Researcher: The target is an SMI1/KNR4 family protein, and the site is a surface made mostly of strands, with neighbouring loops. The binder is a nanobody.

The target sequence: MESLRVYRDNGKIDISLINEFEKKMMVKLPSSYKYLISNHNFLRPENDVFDYVDLDGKINDRDICFLGYGEANPYNIYSKLELFPFYGDMKGIVPFGVSGNGDYICFDYRFLEVDEEPKVVLIYHDDYIQDADGTMNPVVNLVAKNFEEFIESLHD

The starting nanobody: QVQLQESGGGLVQPGGSLRLSCAASGSISSIDFVGWYRQAPGKQREPVAISYDEGVLDYAEPVKGRFTISRDNAQNKVYLQMNSLKPEDTAVYYCWLVDFRRREASWGQGTQVTVSS

Computed backbone of the complex, before any changes:
């Protein structure tokens, strides 16, 4: 028995495709993520639900479908990146999954110390915070301290 | 259901320090998040400091470098050391925790911190 169960994937890919994305985004992706997706491109877990904490400190949940690499697909990571919100400075937020309602599951590098792994956050696709100068900022919700904890938290 | 009780609030002059303490009625060693929120008059409650575990901490930008969250899992306590306090830090401070396995978020009753010259 494994903690992660695969419902569907598009098989293995050359990790170079993920490394190209890593270089384009100018981040270091978690090694466990790269290993997982290189073996399960466009991964859809069976146990695909995770809990998160909203800005009010309340618990909610979402599902995840992992973005993939290398083939024309609505869930191609570059296609979703093109649609990623342009409001506010989204530098340092890197999507790696999408929920059924269109929210983004992301790595958060914005305030990362040099030796730290990125946190996992949830970004609402249709909700923003506008500051006094008119700049729109995403709603960023807490999910997990890193990718390994995120994977371990997935449930049915 | 874990119950939380804050202490250590009070009146302090700008530049002063306070240490808030939060006693939990049960174990916090397996809790997913513990931390502190605050609510200033006329504003929404906002996160201040969150501990994912002893080594993974997150702070609101206005308090970075001045506030330090820590925890004592053996005594089931969470602390907030607040240094270089400013009038803008005046708020009710709430201890908070989340247990995803029980789908529970727990809040303390709050402790008032007032920074005034």
């Amino acid at each position: 028995m494994e903690s992660l169960r695969v419902y569907r994937d598009n098989g293995k890919i050359d990790i170079s495709l993920i490394n190209e994305f890593e270089k384009k985004m100018m981040v270091k992706l978690p090694s466990s993520y790269k290993y997982l997706i290189s073996n399960h491109n466009f991964l859809r877990p069976e146990n695909d639900v995770f809990d998160y904490v909203d800005l009010d400190g309340k618990i909610n949940d979402r599902d995840i479908c992992f973005l993939g690499y290398g083939e024309a697909n609505p869930y191609n990571i570059y296609s979703k990146l093109e649609l990623f919100p342009f409001y506010g400075d989204m530098k340092g937020i890197v999507p790696f999954g999408v929920s059924g309602n269109g929210d983004y599951i992301c790595f958060d590098y914005r305030f990362l110390e040099v030796d730290e792994e990125p946190k996992v956050v949830l970004i609402y696709h249709d909700d923003y915070i506008q500051d006094a100068d008119g700049t729109m900022n995403p709603v960023v919700n807490l999910v997990a301290k890193n990718f390994e904890e995120f994977i371990e938290s997935l449930h049915d | 259901q874990v119950q939380l009780q804050e202490s250590g609030g009070g009146l302090v002059q700008p530049g002063g320090s306070l240490r808030l303490s939060c006693a939990a009625s049960g174990s916090i060693s397996s809790i997913d998040f513990v931390g502190w929120y605050r609510q200033a008059p006329g504003k929404q409650r906002e996160p201040v400091a969150i501990s994912y575990d002893e080594g993974v901490l997150d702070y609101a930008e206005p308090v970075k470098g001045r506030f330090t969250i820590s925890r004592d899992n053996a005594q089931n306590k969470v602390y907030l050391q607040m240094n270089s306090l400013k009038p803008e830090d005046t708020a009710v401070y709430y201890c908070w925790l989340v247990d995803f396995r029980r789908r529970e978020a727990s809040w303390g009753q709050g402790t008032q911190v007032t920074v005034s010259s």

How do they meet?

Modeller: Every structure and every effect on binding here comes from computation rather than experiment. Numbering is sequential along each chain, not an antibody scheme.

The binder's F33, in CDR1, rests on the hydrophobic target residues V53 and L142. In CDR2, I50 and Y52 also meet target L142, and D53 forms a salt bridge with target K145. In CDR3, W96 hydrogen-bonds to the backbone of target G57, V98 and F100 cover target V53 and I59, and R103 pairs with target D51. This design is the current lead, and each trial is compared with whichever design holds that place.

Researcher: How do F33W and V56I in the binder affect complex formation?

Modeller: It is predicted to be strongly disfavoured. Tryptophan enlarges the ring lying on target V53 and L142, while binder V56, in CDR2, has no stable contact to begin with. The variant has no reliable pose, so neither swap can be singled out.

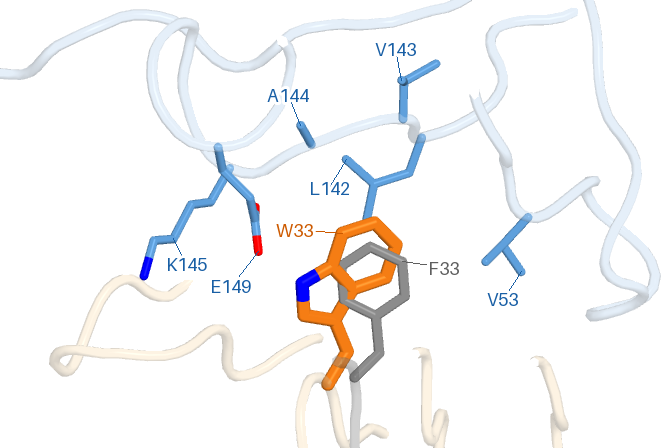
F33W, with the old side chain gray, the new one orange, and target residues including V53, L142 and V143 blue. Throughout, dashed lines are the polar contacts of just the one model drawn; some don't hold up in repeat predictions, and the text doesn't count them.

Researcher: Could F33W with L57M boost binding?

Modeller: No, predicted binding falls sharply. The same larger ring now accompanies a swap at binder L57, a CDR2 residue with no lasting hold on the target. Tryptophan is common to both losses and may fit these sequences poorly, but its new contacts are uncertain.

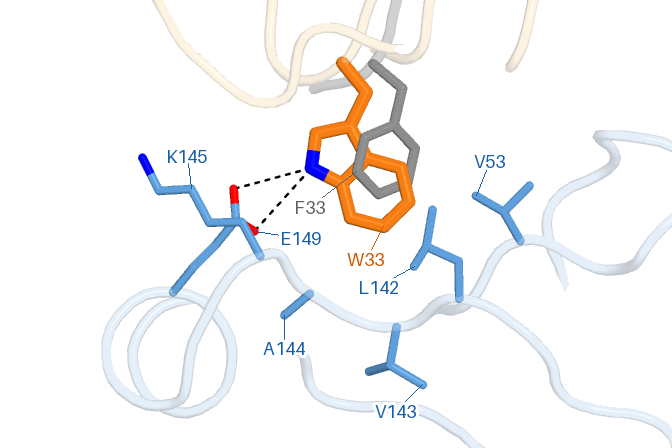
F33W beside target V53, L142, V143 and A144.

Researcher: After V98I and F100P, does the binder attach better?

Modeller: No, it is expected to attach far less well. Both original residues cover target V53 and I59, and F100 also reaches target D51 and Y52. Proline removes that aromatic surface and constrains the backbone, which may distort CDR3, though no dependable structure shows it.

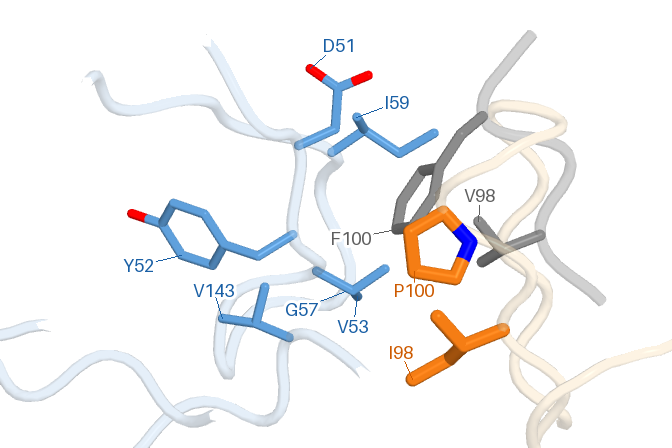
V98I and F100P near target D51, Y52, V53 and I59.

Researcher: What do F33N and Y52G do to the strength of the complex?

Modeller: They weaken it greatly in the prediction. Binder Y52 spans target K119, L142, A144 and K145, and glycine leaves no side chain there. Asparagine puts a polar amide where F33 meets hydrophobic surface. Losing both rings plausibly explains why the variant finds no clear position.

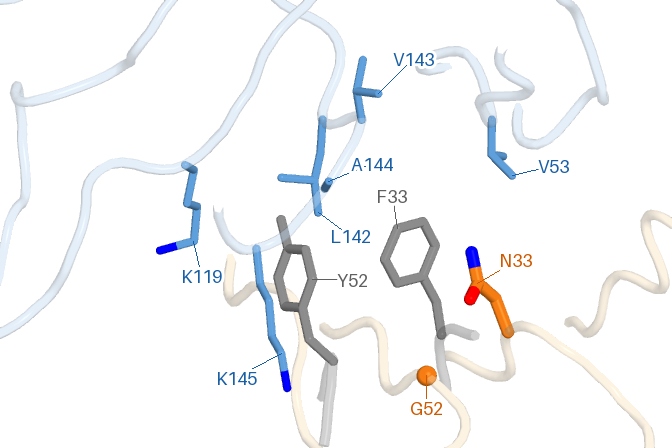
F33N and Y52G with target V53, K119, L142 and K145.

Researcher: What is the effect of D58F and F100L on complex formation?

Modeller: It is predicted to be disfavoured. Binder D58, in CDR2, only grazes target K119, and phenylalanine removes its negative charge. Leucine keeps position 100 hydrophobic but may cover target V53 and I59 less fully. The new arrangement is too uncertain to separate these effects.

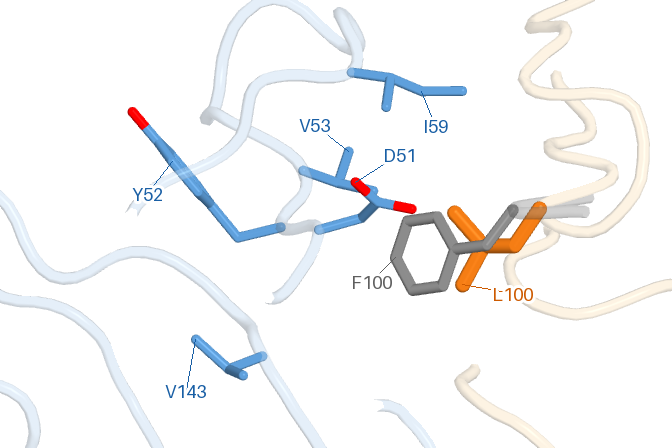
F100L beside target D51, Y52, V53 and I59.

Researcher: Could V56T and D58E raise affinity?

Modeller: No, computed affinity drops steeply, with no trustworthy pose. Threonine resembles the valine it replaces in shape, and glutamate keeps the charge near target K119. The sparse original contacts don't explain so large a loss.

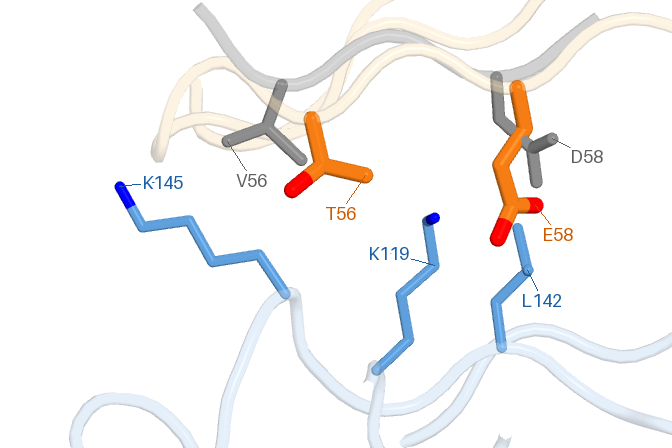
V56T and D58E overlaid on the current lead's pose, near target K119, L142 and K145.

Researcher: Does the binder hold on better with V98I and F100H?

Modeller: No, it is modelled as holding far less well, and its placement is unresolved. Histidine offers target V53 and I59 a smaller, more polar ring, while isoleucine adds bulk against the same pair. V98I also accompanies the earlier proline, so crowding is another possible cause.

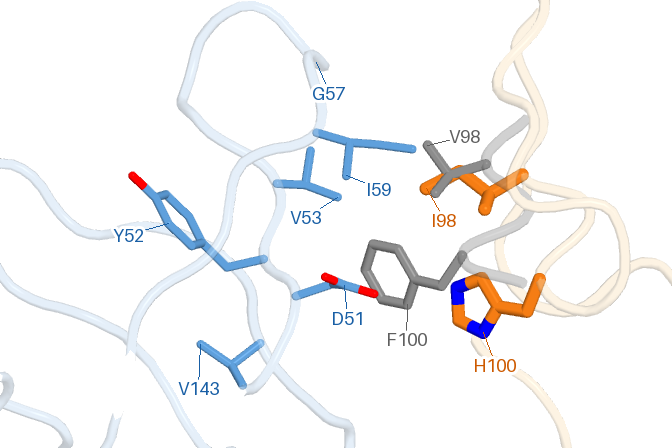
V98I and F100H overlaid on the current lead's pose, by target D51, V53 and I59.

Researcher: How do F33Y and D58G change the complex's strength?

Modeller: They are predicted to weaken it severely. Tyrosine adds a hydroxyl that could be costly to bury against target V53 and L142. Glycine removes the side chain brushing target K119 and may loosen CDR2. Without a settled pose, both remain inferences.

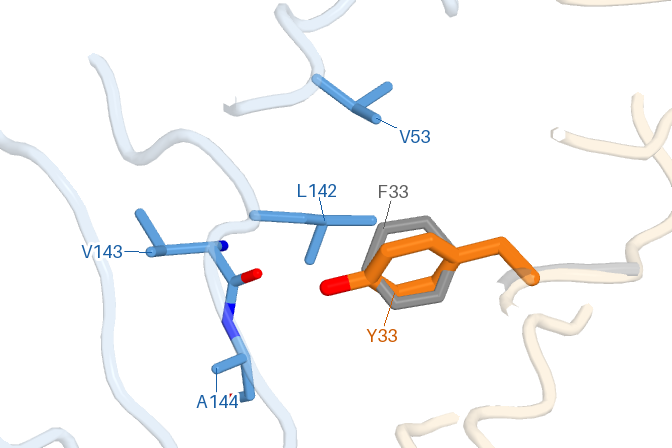
F33Y overlaid on the current lead's pose, with target V53, L142, V143 and A144.

Researcher: What happens to complex formation with S30D and F33V?

Modeller: The prediction strongly disfavours it. Both swaps lie in CDR1, where S30 has no regular target partner. Valine may be too short to span target V53 and L142 as phenylalanine does, but the variant's contacts cannot be assigned.

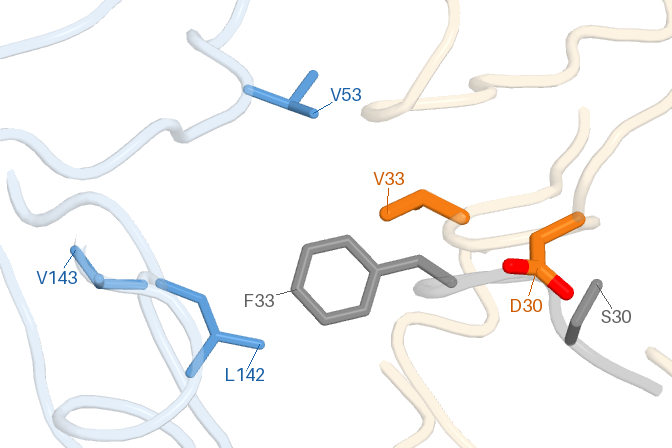
S30D and F33V with target V53, L142 and V143.

Researcher: Could L57M and A105V boost binding?

Modeller: Yes, predicted binding improves. Binder A105, in CDR3, only skims target G57 and I59, whereas valine packs against I59, probably filling space that alanine leaves empty. Binder M57 gains a backbone hydrogen bond to target K119, which suggests a small shift in CDR2. Either could contribute, and both carry forward into the current lead.

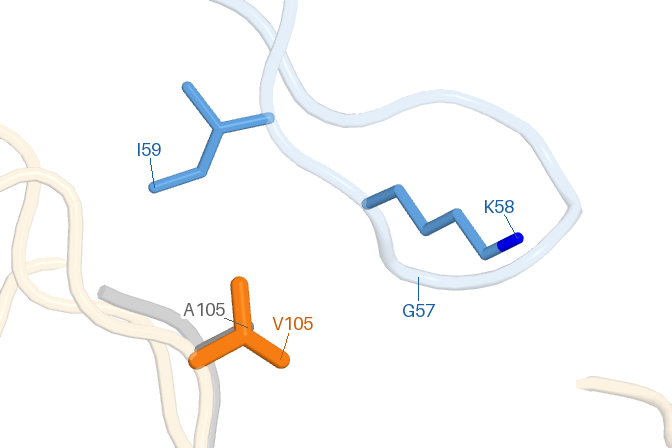
A105V beside target G57, K58 and I59.

Researcher: With D53Y, M57Y, D58W and V98L, does it attach better?

Modeller: No, it is expected to attach much less well, with no convincing pose. D53Y removes the charge that pairs with target K145. Large rings also replace M57 and D58, both now against target K119, and leucine reshapes the contact with target V53 and I59. Lost charge pairing and crowding are both plausible.

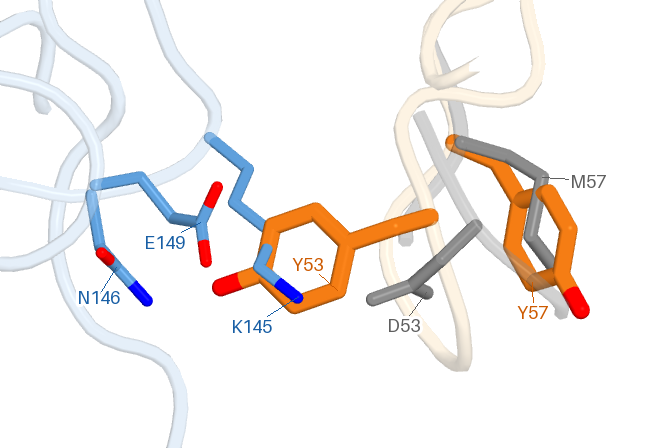
D53Y and M57Y overlaid on the current lead's pose, near target K145, N146 and E149.

Researcher: What do F33W and D58S do to the complex?

Modeller: They strengthen it in the prediction, and both join the current lead. Tryptophan keeps target V53 and L142 and extends to V143, while serine touches target K119 more lightly than aspartate. Binder R103 gains target I59 and a salt bridge to target D61, and binder W107 settles on target G57. Meanwhile, V98 loses target V53 and F100 loses target Y52.

Since F33W also appears in two large losses, its value seems to depend on its company, here S58, M57 and V105 together.

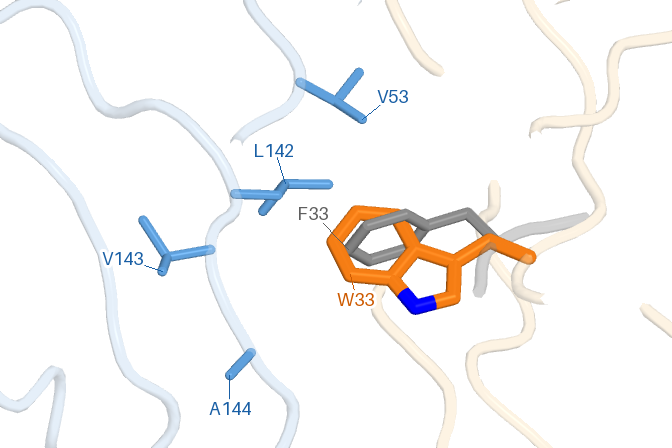
F33W with target V53, L142, V143 and A144.

Researcher: How does complex formation respond to S29T, G55D, V98A and F100M?

Modeller: It is predicted to be favoured, and all four swaps enter the current lead. Binder positions 29 and 55 make no persistent contact before or after. Alanine eases away from target I59, while methionine keeps target V53 and I59 but gives up D51. Binder R103 now lies against target D51 and hydrogen-bonds to target H155, releasing I59 and D61. Slimmer side chains may let CDR3 settle differently, though no swap is isolated.

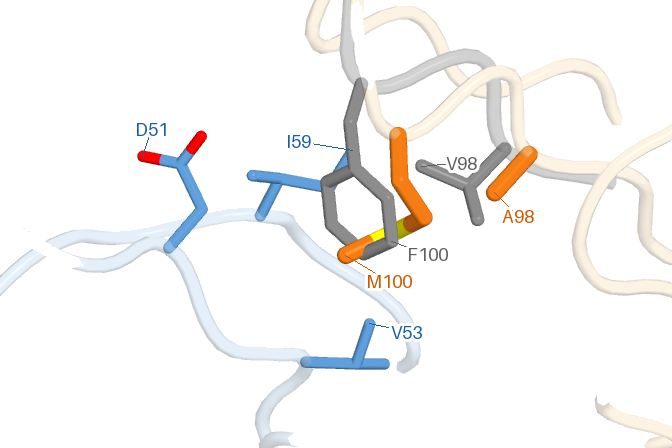
V98A and F100M beside target D51, V53 and I59.

Researcher: Could V56I and R102K increase affinity?

Modeller: No, computed affinity stays about level, so the current lead stands. Binder V56 by now rests on target K145, and isoleucine does likewise. Position 102, in CDR3, stays positive and without a steady partner. Binder R103 regains target I59 and D61, with no evident net benefit.

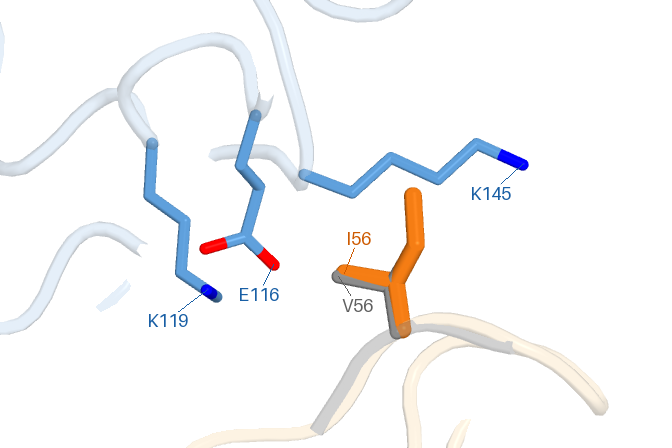
V56I near target E116, K119 and K145.

Researcher: Does the binder attach better after W33F, S58D, A98V and V105A?

Modeller: No, it is predicted to attach far less well and cannot be placed reliably. All four restore starting residues, shrinking the ring on target V53 and L142 through A144, returning an acid beside target K119, and redistributing bulk around target I59. The remaining swaps may depend on some of those undone here.

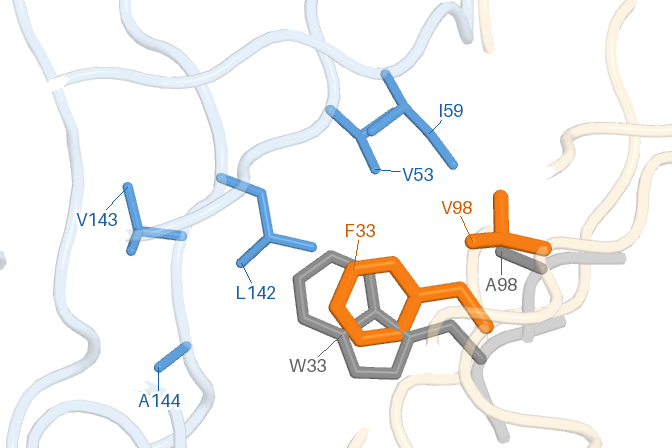
W33F and A98V with target V53, I59, L142, V143 and A144.

Researcher: What do V56I and R101S do to the complex's strength?

Modeller: The modelled complex is much weaker, its geometry uncertain. V56I, against target K145, is tolerated alongside R102K, so suspicion falls on R101S. Yet binder R101 has no consistent target contact, so the contacts don't explain this. An effect on CDR3 shape or charge is possible.

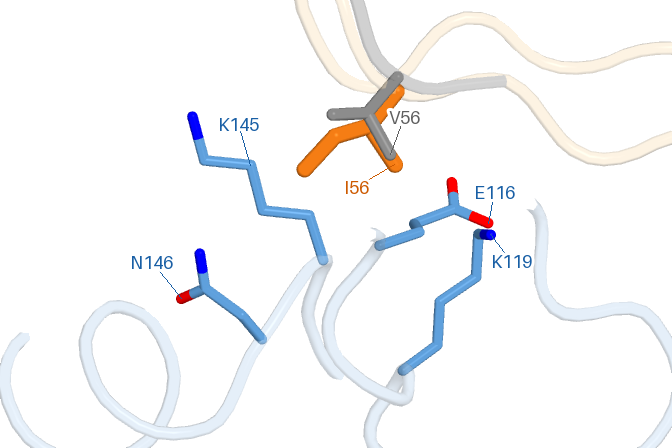
V56I overlaid on the current lead's pose, near target E116, K119, K145 and N146.

Researcher: How do Y52F, D53F, R103Y and V105I affect complex formation?

Modeller: It is predicted to be heavily disfavoured. Binder D53 and R103 lose the charges that pair with target K145 and D51, a likely cost. However, binder Y52 also loses its hydroxyl and position 105 grows beside target I59, and there is no credible pose to distinguish these effects.

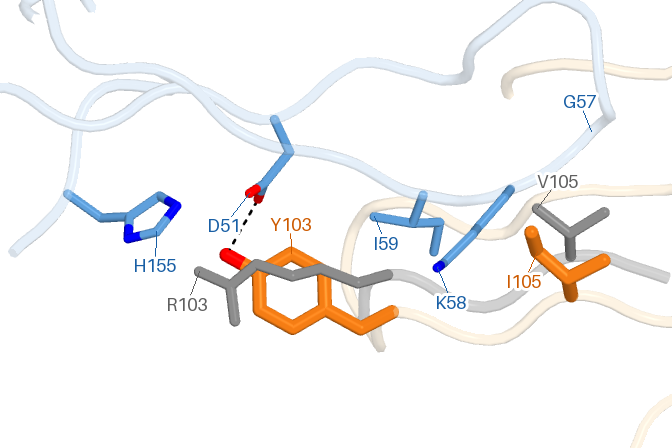
R103Y and V105I near target D51, I59 and H155.

Researcher: Could W33L, Y52I, V56L and V105I boost binding?

Modeller: No, expected binding is greatly reduced. Smaller aliphatic groups replace two broad rings that together cover target V53, K119 and L142 through K145. The other swaps alter side chains touching target K145 and I59. The new contacts are unknown, but hydrophobicity without matching shape seems insufficient.

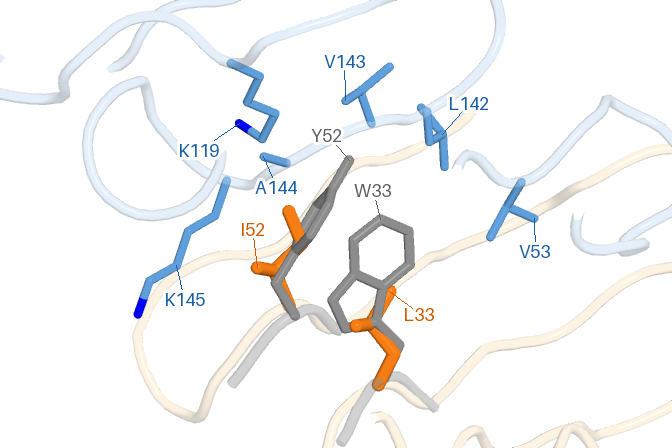
W33L and Y52I overlaid on the current lead's pose, with target V53, K119, L142 and K145.

Researcher: Which design is best overall?

Modeller: The one carrying S29T, F33W, G55D, L57M, D58S, V98A, F100M and A105V. Its predicted binding is far better than the starting design's, and its interface is modelled with confidence.

Its sequence: QVQLQESGGGLVQPGGSLRLSCAASGSITSIDWVGWYRQAPGKQREPVAISYDEDVMSYAEPVKGRFTISRDNAQNKVYLQMNSLKPEDTAVYYCWLADMRRREVSWGQGTQVTVSS

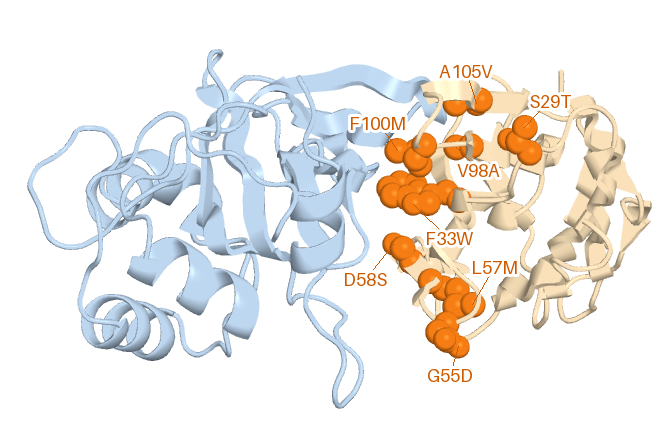
The whole final complex, with the target pale blue, the binder pale orange, and side chains that differ from the start as orange spheres.

Researcher: What does this target want from a binder?

Modeller: The predictions favour well-fitted cover for target V53, I59 and L142, flanked by charge pairs. On the binder, that means aromatic rings at 33 and 52, with tryptophan at 33 favoured in the company of M57, S58 and V105. Around target I59, they favour a combination of small A98, flexible hydrophobic M100 and V105. An acid at binder 53 pairs with target K145, and arginine at 103 with target D51. Beside target K119, the best design has a backbone hydrogen bond from M57 and a small serine at 58.

Binder I50 covers target L142, Y37, W96 and W107 meet target G57, and framework residues reach target L55 and F111, though no trial varies these positions.

The predictions disfavour variants that strip the rings from 33 and 52, replace the salt-bridging residues with aromatics, enlarge 98, or put proline or histidine at 100. Even residues without a target contact, such as R101, deserve caution. Because every trial combines swaps, these preferences apply most safely to combinations.